# Nanobody mutations at the surface of an anti-anti-sigma factor

The binder covered a patch of β-strands, with an adjoining loop and helix, on an anti-anti-sigma factor from Streptosporangiales. This surface mixed aromatic and aliphatic side chains with histidine, arginine and exposed backbone.

Target sequence: MTLLSIAIHPFHGFCLVRLAGDLAGDTREPWARTVDGDLLGSGRSRIVVDAARLGFCDLSGLRALMASQRRAEGMGGALRLIGVQGALARLIVVAQVVDQFPPYSGLAHASSWPRPP

Starting nanobody: QVQLVEYGGGSVQAGGYLRLSCVASGSVSSILIVGWYRQAPGKERELVASIHSEIGPDYADSVKGRFTISRDNAKNTVYLQMNSLKPEDTAVYYCAAETLYRVGYDYWGQGTQVTVSS

The predicted pose of the binder on its target:
Amino acid sequence: MTLLSIAIHPFHGFCLVRLAGDLAGDTREPWARTVDGDLLGSGRSRIVVDAARLGFCDLSGLRALMASQRRAEGMGGALRLIGVQGALARLIVVAQVVDQFPPYSGLAHASSWPRPP
Amino acid sequence: QVQLVEYGGGSVQAGGYLRLSCVASGSVSSILIVGWYRQAPGKERELVASIHSEIGPDYADSVKGRFTISRDNAKNTVYLQMNSLKPEDTAVYYCAAETLYRVGYDYWGQGTQVTVSS
């Protein structure tokens, strides 16, 4: 049973992705369709993910975030997290990937990319 | 728990201007994002402009340079200034809000008709 809600908000220079529910093995397909398909597939590679309403995340979910981040970086962008708490926060520490997902204080901080030329 | 009411729709000639207002009441401190959408007959609803509480606005390509979204926090009102109006801007315009507590636009106004005649 899929329990992941995803809202996409395009802004100048980046896209905000807000999550609610579970990011896990059985919700990986909605994540991939939206982020890998719709956003990255359309060339939007500067992504801020708001995980404040994410109730659960497992290793499959973290791997999905990392894969999308690598693809965004390969396109010259980034995938940054805000609102990290609960299971996702613990997984980031246990998996030793804090350098890949540093803490941001909020959307203004996480979205402060230089303007494109 | 959030109520939105649109004002300012009407009929104008091509090249004219209108200013729409979206007045919020209820749990207004929970509002994170306000968007203006429009829907012409027989077409899907489309996002026109949006504004986030922490960052600046964003616009659909079809309205860039002609429309401006702005927010007056003291009045709990979001405006859409529409300049250089074209017949293809004719639609019902809706404001919508996404709150801190739920993902997705859960609150919608009733809509206001904008008609641009050539």

Numbering runs sequentially along each chain, without an antibody scheme. Initially, CDR1 and CDR3 met the target strands around H9 and R18, while CDR2 lay against target F11, F14 and L107. All structures and outcomes described here were computed, and none was measured. Each variant was built on and compared with the working design, the best sequence up to that point.

## 1. T99I/Y101F

In CDR3, T99 hydrogen-bonded through its backbone to target R18, and Y101 grazed target R53. The double mutant was predicted to bind much more weakly and could not be placed with confidence. Both mutations removed a hydroxyl, but their effects could not be separated.

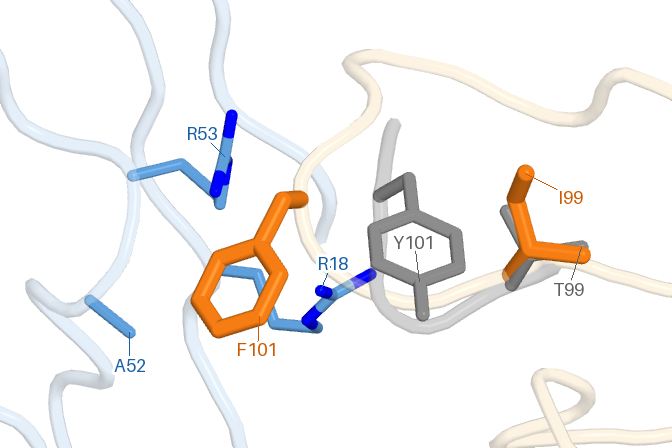
T99I/Y101F overlaid on the earlier pose near target R18, A52 and R53, with old side chains gray, new ones orange and target residues blue. In every panel, a dashed line is a polar contact in that particular model; some don't hold up in repeat predictions, and the text doesn't count them.

## 2. G104Y

G104 of CDR3 lay just within reach of target A7. Tyrosine here was predicted to destabilize the complex severely, and no reliable pose emerged. The loop may have needed glycine's small size or its unusual backbone freedom.

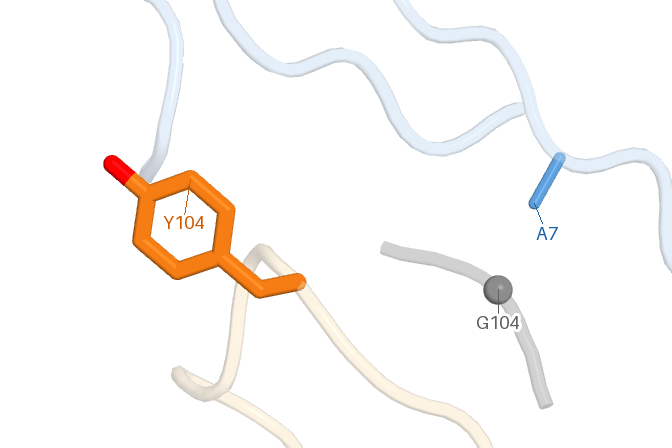
G104Y overlaid on the earlier pose beside target A7.

## 3. I33N/L100F

I33 of CDR1 packed against target H9, while the backbone of L100 bonded to target R18. This variant came out far behind in the prediction, with its placement uncertain. Asparagine may have been a poor substitute for nonpolar packing on the histidine ring, although the larger residue at 100 could also have contributed.

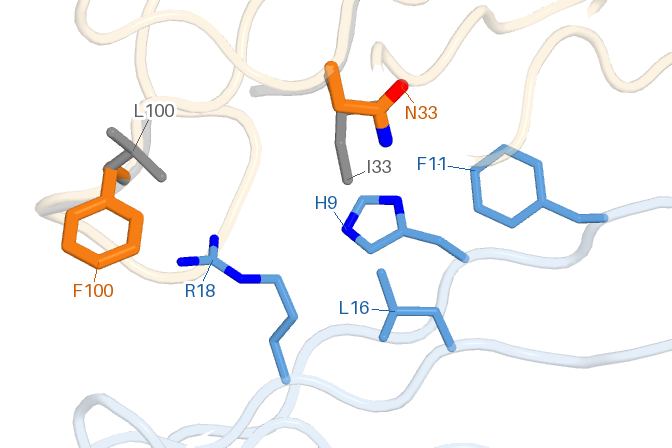
I33N/L100F overlaid on the earlier pose near target H9, F11, L16 and R18.

## 4. L32I

L32 of CDR1 rested against target R18. Exchanging it for its isomer left the modelled interaction essentially unchanged. Isoleucine made the same contact, suggesting that either shape could cover the arginine. Leucine was retained.

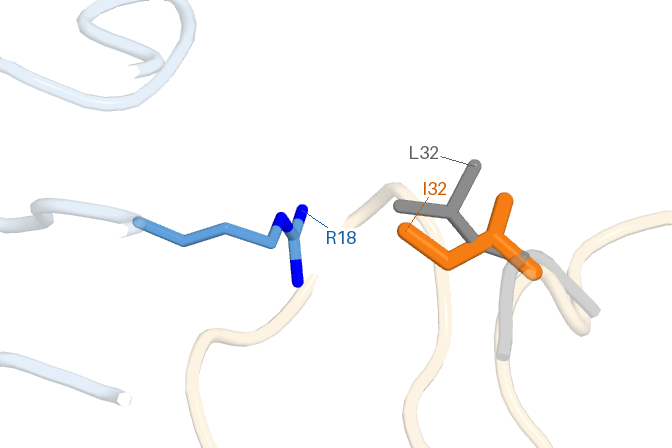
L32I beside target R18.

## 5. S53R/G56A

In CDR2, S53 had no consistent target contact, and G56 only brushed target F11. The pair was predicted to bind more tightly and became the working design. The new arginine found no steady partner, A56 still only brushed F11, and binder D58 lost its packing on target P10. These contacts did not explain the gain.

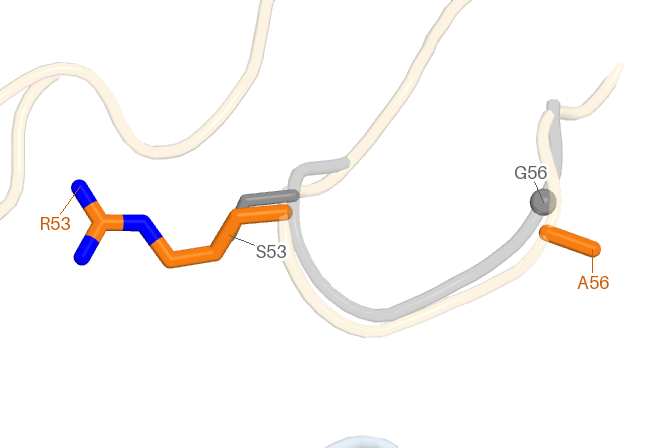
S53R/G56A, with no target residue close enough to be drawn.

## 6. E54P/V103F

E54 of CDR2 packed on target L107 and hydrogen-bonded to the backbone of L107 and A108. V103 of CDR3 nestled among target S5, I6, A7, R18, L19 and A20. The modelled interaction became far weaker, without a dependable pose. Proline could not reproduce glutamate's side-chain hydrogen bonds, and phenylalanine may have overfilled the valine site; either might have been enough.

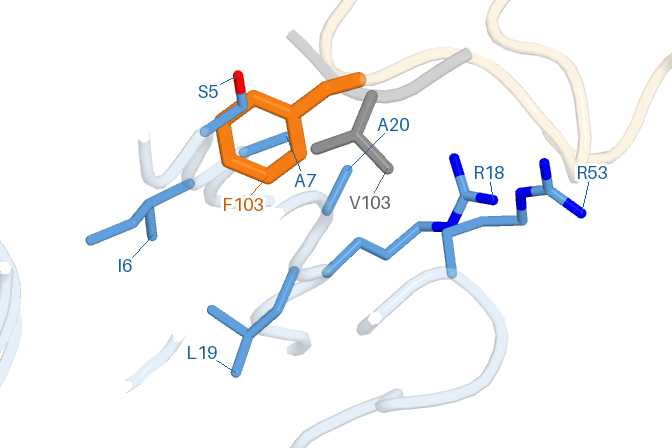
V103F overlaid on the earlier pose among target S5, I6, A7, R18, L19, A20 and R53.

## 7. D106N

D106 of CDR3 made no lasting contact with the target. Its replacement by asparagine was predicted to stabilize the complex and was carried forward. N106 also lacked a steady contact, so any benefit of removing the negative charge was presumably indirect, perhaps through loop conformation or overall electrostatics.

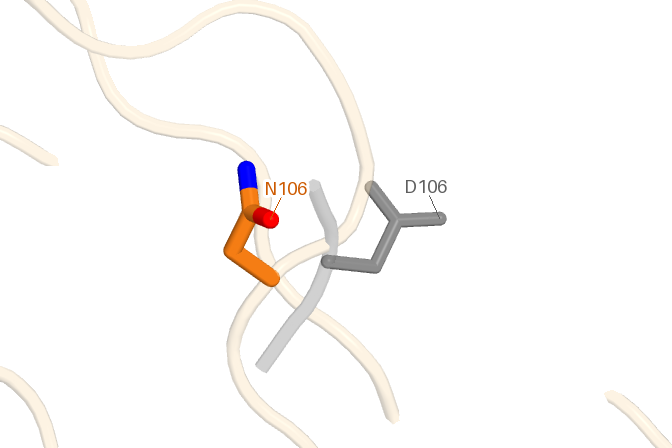
D106N, with no target residue near enough to be shown.

## 8. Y105W

Y105 of CDR3 packed against target H9. With tryptophan, the prediction came out about level, and tyrosine stayed in the working design. The indole also lay against H9, suggesting that the site accepted a larger ring without rewarding it.

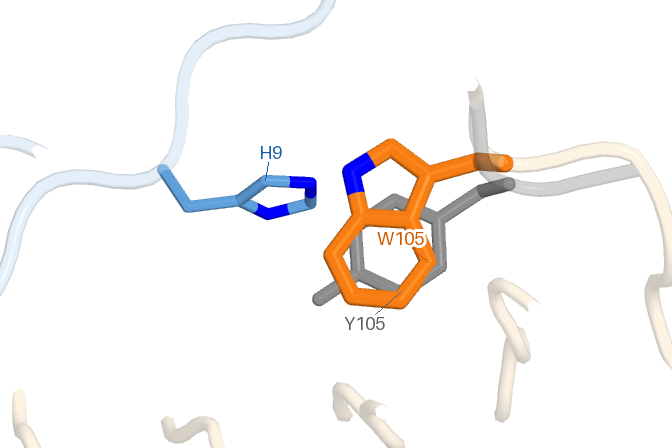
Y105W beside target H9.

## 9. Y101V/G104L

Binder Y101 and G104 made only glancing contacts, with target R53 and A7 respectively. Mutating both was predicted to weaken binding greatly, and the model gave no trustworthy placement. Losing the glycine could have sufficed, as with G104Y, but the contribution of valine remained unknown.

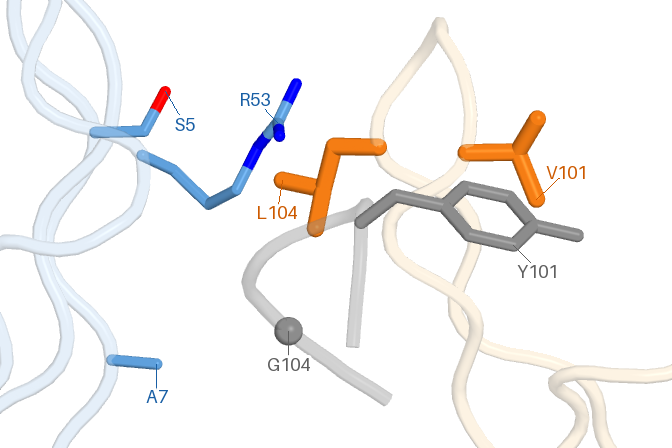
Y101V/G104L overlaid on the earlier pose near target S5, A7 and R53.

## 10. L100W/Y101I

L100 engaged target R18 through its backbone, and neighbouring Y101 skimmed target R53. The variant fell far behind in the prediction and had no convincing pose. A bulky indole followed by a β-branched residue may have distorted the CDR3 segment that presented its backbone to R18.

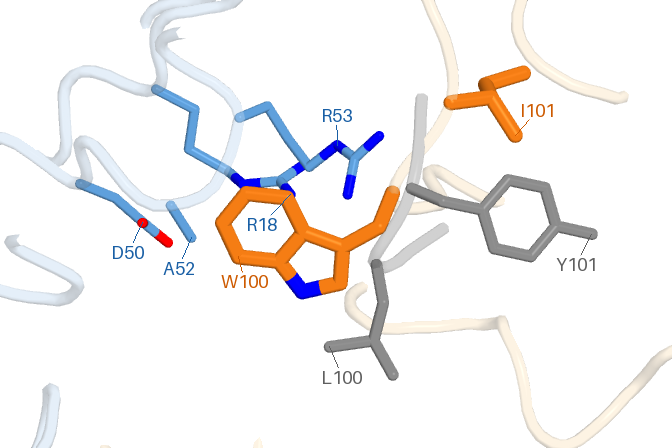
L100W/Y101I overlaid on the earlier pose near target R18, D50, A52 and R53.

## 11. L32V/Y101F

L32 lay against target R18, whereas Y101 was at the fringe of the interface by target R53. Together, the mutations were predicted to bind more weakly, and neither was kept. V32 scarcely reached R18, while F101 preserved the light touch on R53. Shortening residue 32 was the more visible cause, though the lost hydroxyl could not be excluded.

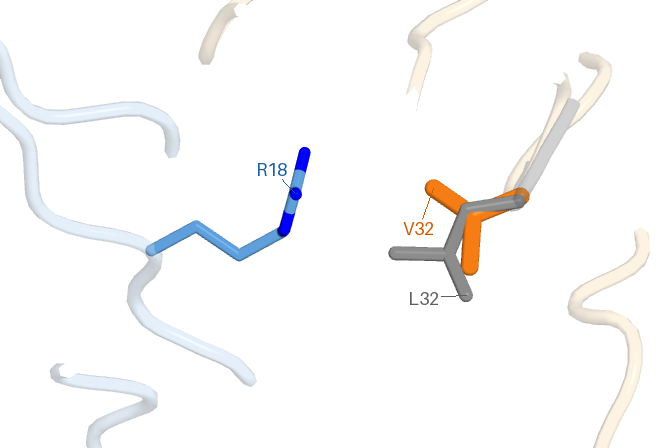
L32V beside target R18.

## 12. H52Y/Y105L

H52 of CDR2 packed against target F11 and L107, and Y105 against target H9. This combination was predicted to destabilize the complex markedly, leaving the pose unresolved. Tyrosine may have crowded the space that histidine occupied, while leucine removed a flat ring from beside H9.

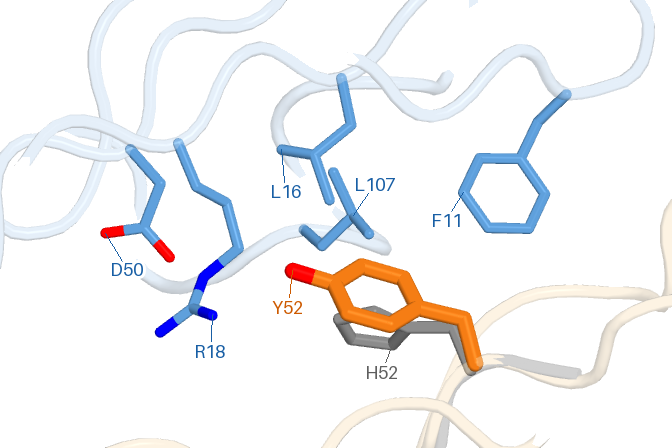
H52Y overlaid on the earlier pose near target F11, L16, R18, D50 and L107.

## 13. Y105A

The ring of binder Y105, which lay on target H9, was cut back to a methyl group. The modelled interaction got weaker, and the mutation was dropped. A105 had no steady target contact. Since tryptophan had been tolerated, this single change suggested that a side chain able to cover H9 was useful.

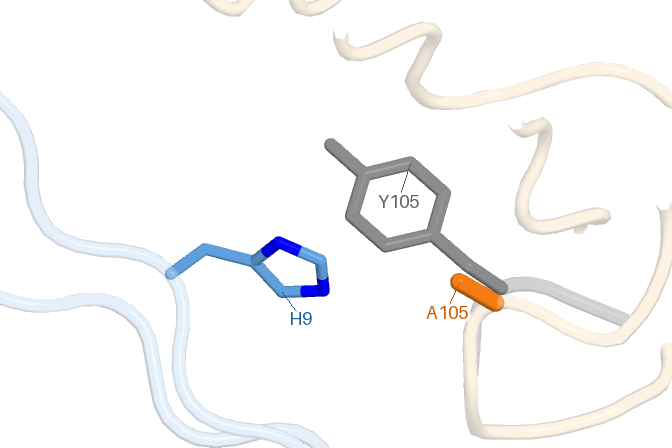
Y105A beside target H9.

## 14. I55W

I55 of CDR2 sat in a hydrophobic cluster formed by target F11, F14, L107 and A108. The tryptophan variant was predicted to bind far more weakly, and its position on the target was uncertain. Although also hydrophobic, the indole was probably too large for a site that isoleucine already filled.

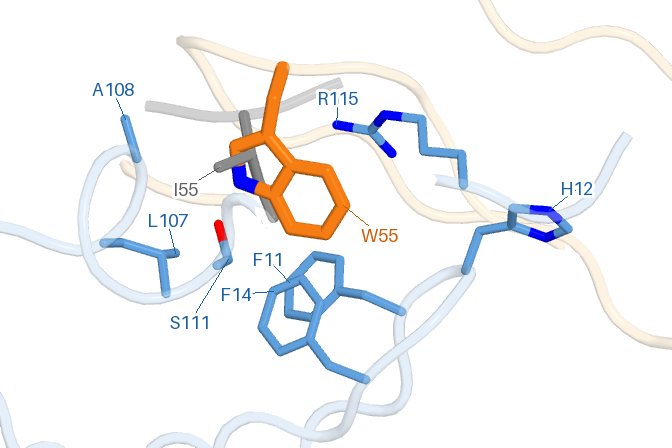
I55W among target F11, H12, F14, L107, A108, S111 and R115.

## 15. I55F/D58I

I55 occupied that same cluster, while D58 lay against target P10 and F11 and hydrogen-bonded to the backbone of target H12. The prediction put this variant far behind, with no secure pose. Another aromatic residue at 55 may again have fitted poorly, but isoleucine at 58 also removed a hydrogen-bonding side chain.

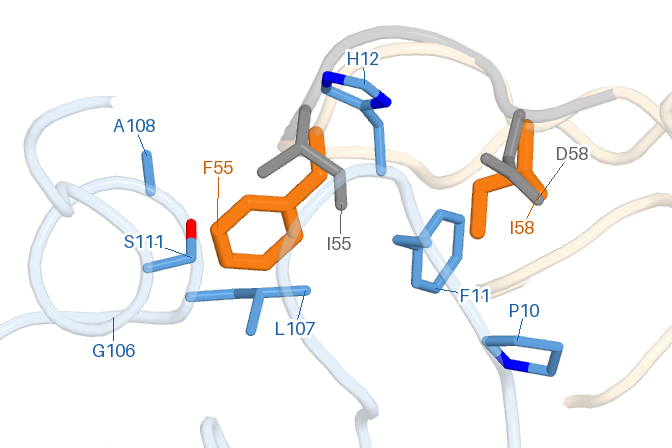
I55F/D58I overlaid on the earlier pose near target P10, F11, H12, L107 and A108.

## 16. S50N/Y105F

S50 of CDR2 only just reached target P10 and F11, and Y105 packed on target H9. The pair was predicted to bind more tightly, and both mutations entered the working design. N50 hydrogen-bonded to the backbone of P10 and packed on F11, F105 kept the H9 contact, and binder D58 gained packing on target H12. The longer reach of the asparagine amide was a plausible explanation, although neither mutation was tested alone.

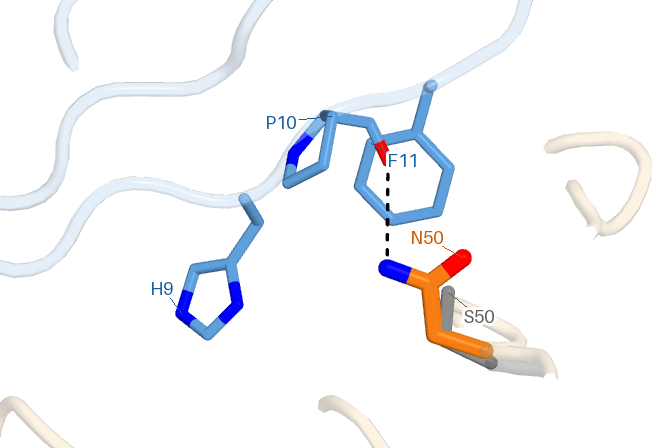
S50N beside target H9, P10 and F11.

## 17. G104R

Arginine replaced binder G104, which had grazed target A7. The modelled interaction became much weaker. R104 packed on target S5, I6 and A7 and hydrogen-bonded to the I6 backbone, but binder F105 lost its packing on target H9. Like the earlier substitutions here, this suggested that the loop accommodated a large side chain poorly, even one that formed contacts of its own.

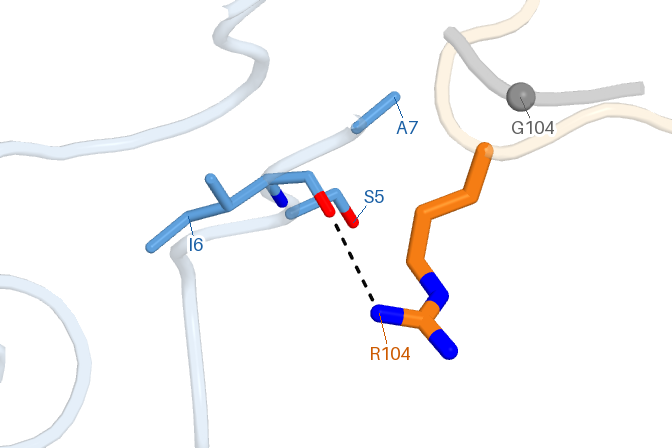
G104R beside target S5, I6 and A7.

## 18. I33S/N50Y

I33 packed on target H9, and N50 bonded to the target P10 backbone while resting on F11. Replacing both was predicted to destabilize the complex greatly, and no pose could be assigned confidently. Serine offered less nonpolar surface to H9, and tyrosine was probably too long to reproduce the amide's hydrogen bond.

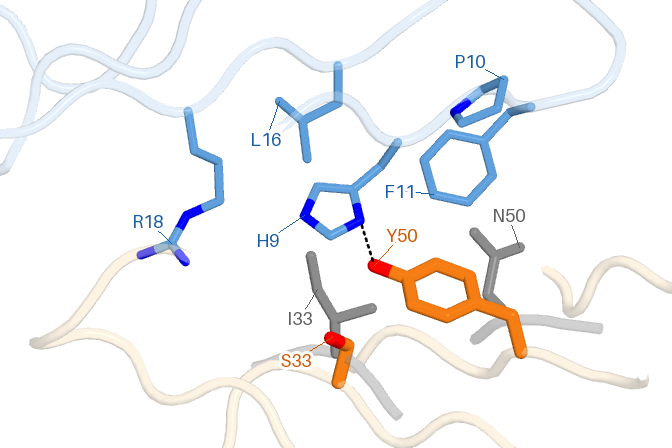
I33S/N50Y overlaid on the earlier pose near target H9, P10, F11, L16 and R18.

## 19. E54F/L100F

E54 hydrogen-bonded to the backbone of target L107 and A108 and packed on L107, while the L100 backbone bonded to target R18. This variant came out behind in the prediction and was not adopted. F54 lost the glutamate's contacts and merely grazed A108, whereas F100 preserved the bond to R18. The loss at 54 was thus the likelier cause, though it was not isolated.

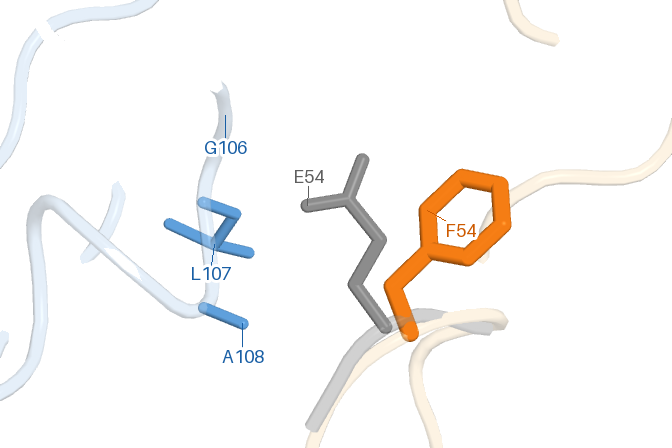
E54F near target G106, L107 and A108.

## The resulting design and the target's preferences

The best design carried S50N/S53R/G56A/Y105F/D106N. It was predicted to bind far more tightly than the starting nanobody, and its interface was modelled with confidence.

Final nanobody: QVQLVEYGGGSVQAGGYLRLSCVASGSVSSILIVGWYRQAPGKERELVANIHREIAPDYADSVKGRFTISRDNAKNTVYLQMNSLKPEDTAVYYCAAETLYRVGFNYWGQGTQVTVSS

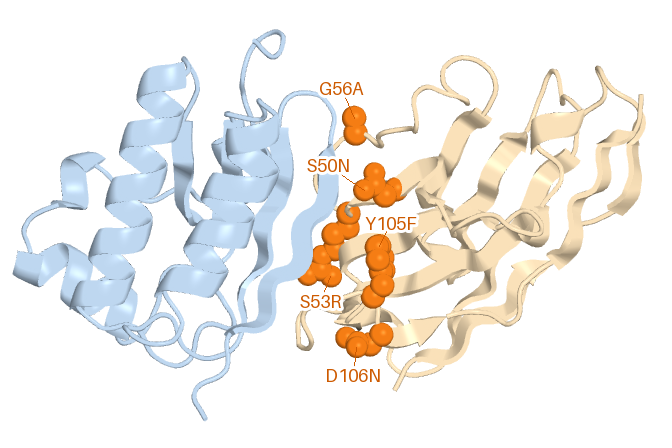
The whole final complex, with the target pale blue, the binder pale orange and side chains differing from the start as orange spheres.

Along the target strands, the predictions favored a largely conserved CDR3. Binder E98 formed a salt bridge with target R18 and a hydrogen bond to H9, the backbone of T99 and L100 bonded to R18, and compact V103 fitted beside target A7 and A20. Target H9 was best covered by nonpolar I33 and an aromatic residue at 105, and target R18 by leucine or isoleucine at 32.

Around target F11 and L107, the predictions favored H52 and the aliphatic I55, flanked by polar side chains. N50 reached the target P10 backbone, E54 reached the backbone of L107 and A108, and D58 lay against F11 and H12. Binder R53/A56 and N106 were also favored, for reasons the contacts did not reveal.

The clearest changes to avoid were large residues at 104, tryptophan at 55 and alanine at 105. Added bulk at 52 or 103, polar residues at 33 and loss of the glutamate at 54 were disfavored only in double mutants, so those cautions were less certain. Overall, the predictions favored close-fitting side chains and hydrogen bonds to exposed target backbone over additional hydrophobic bulk.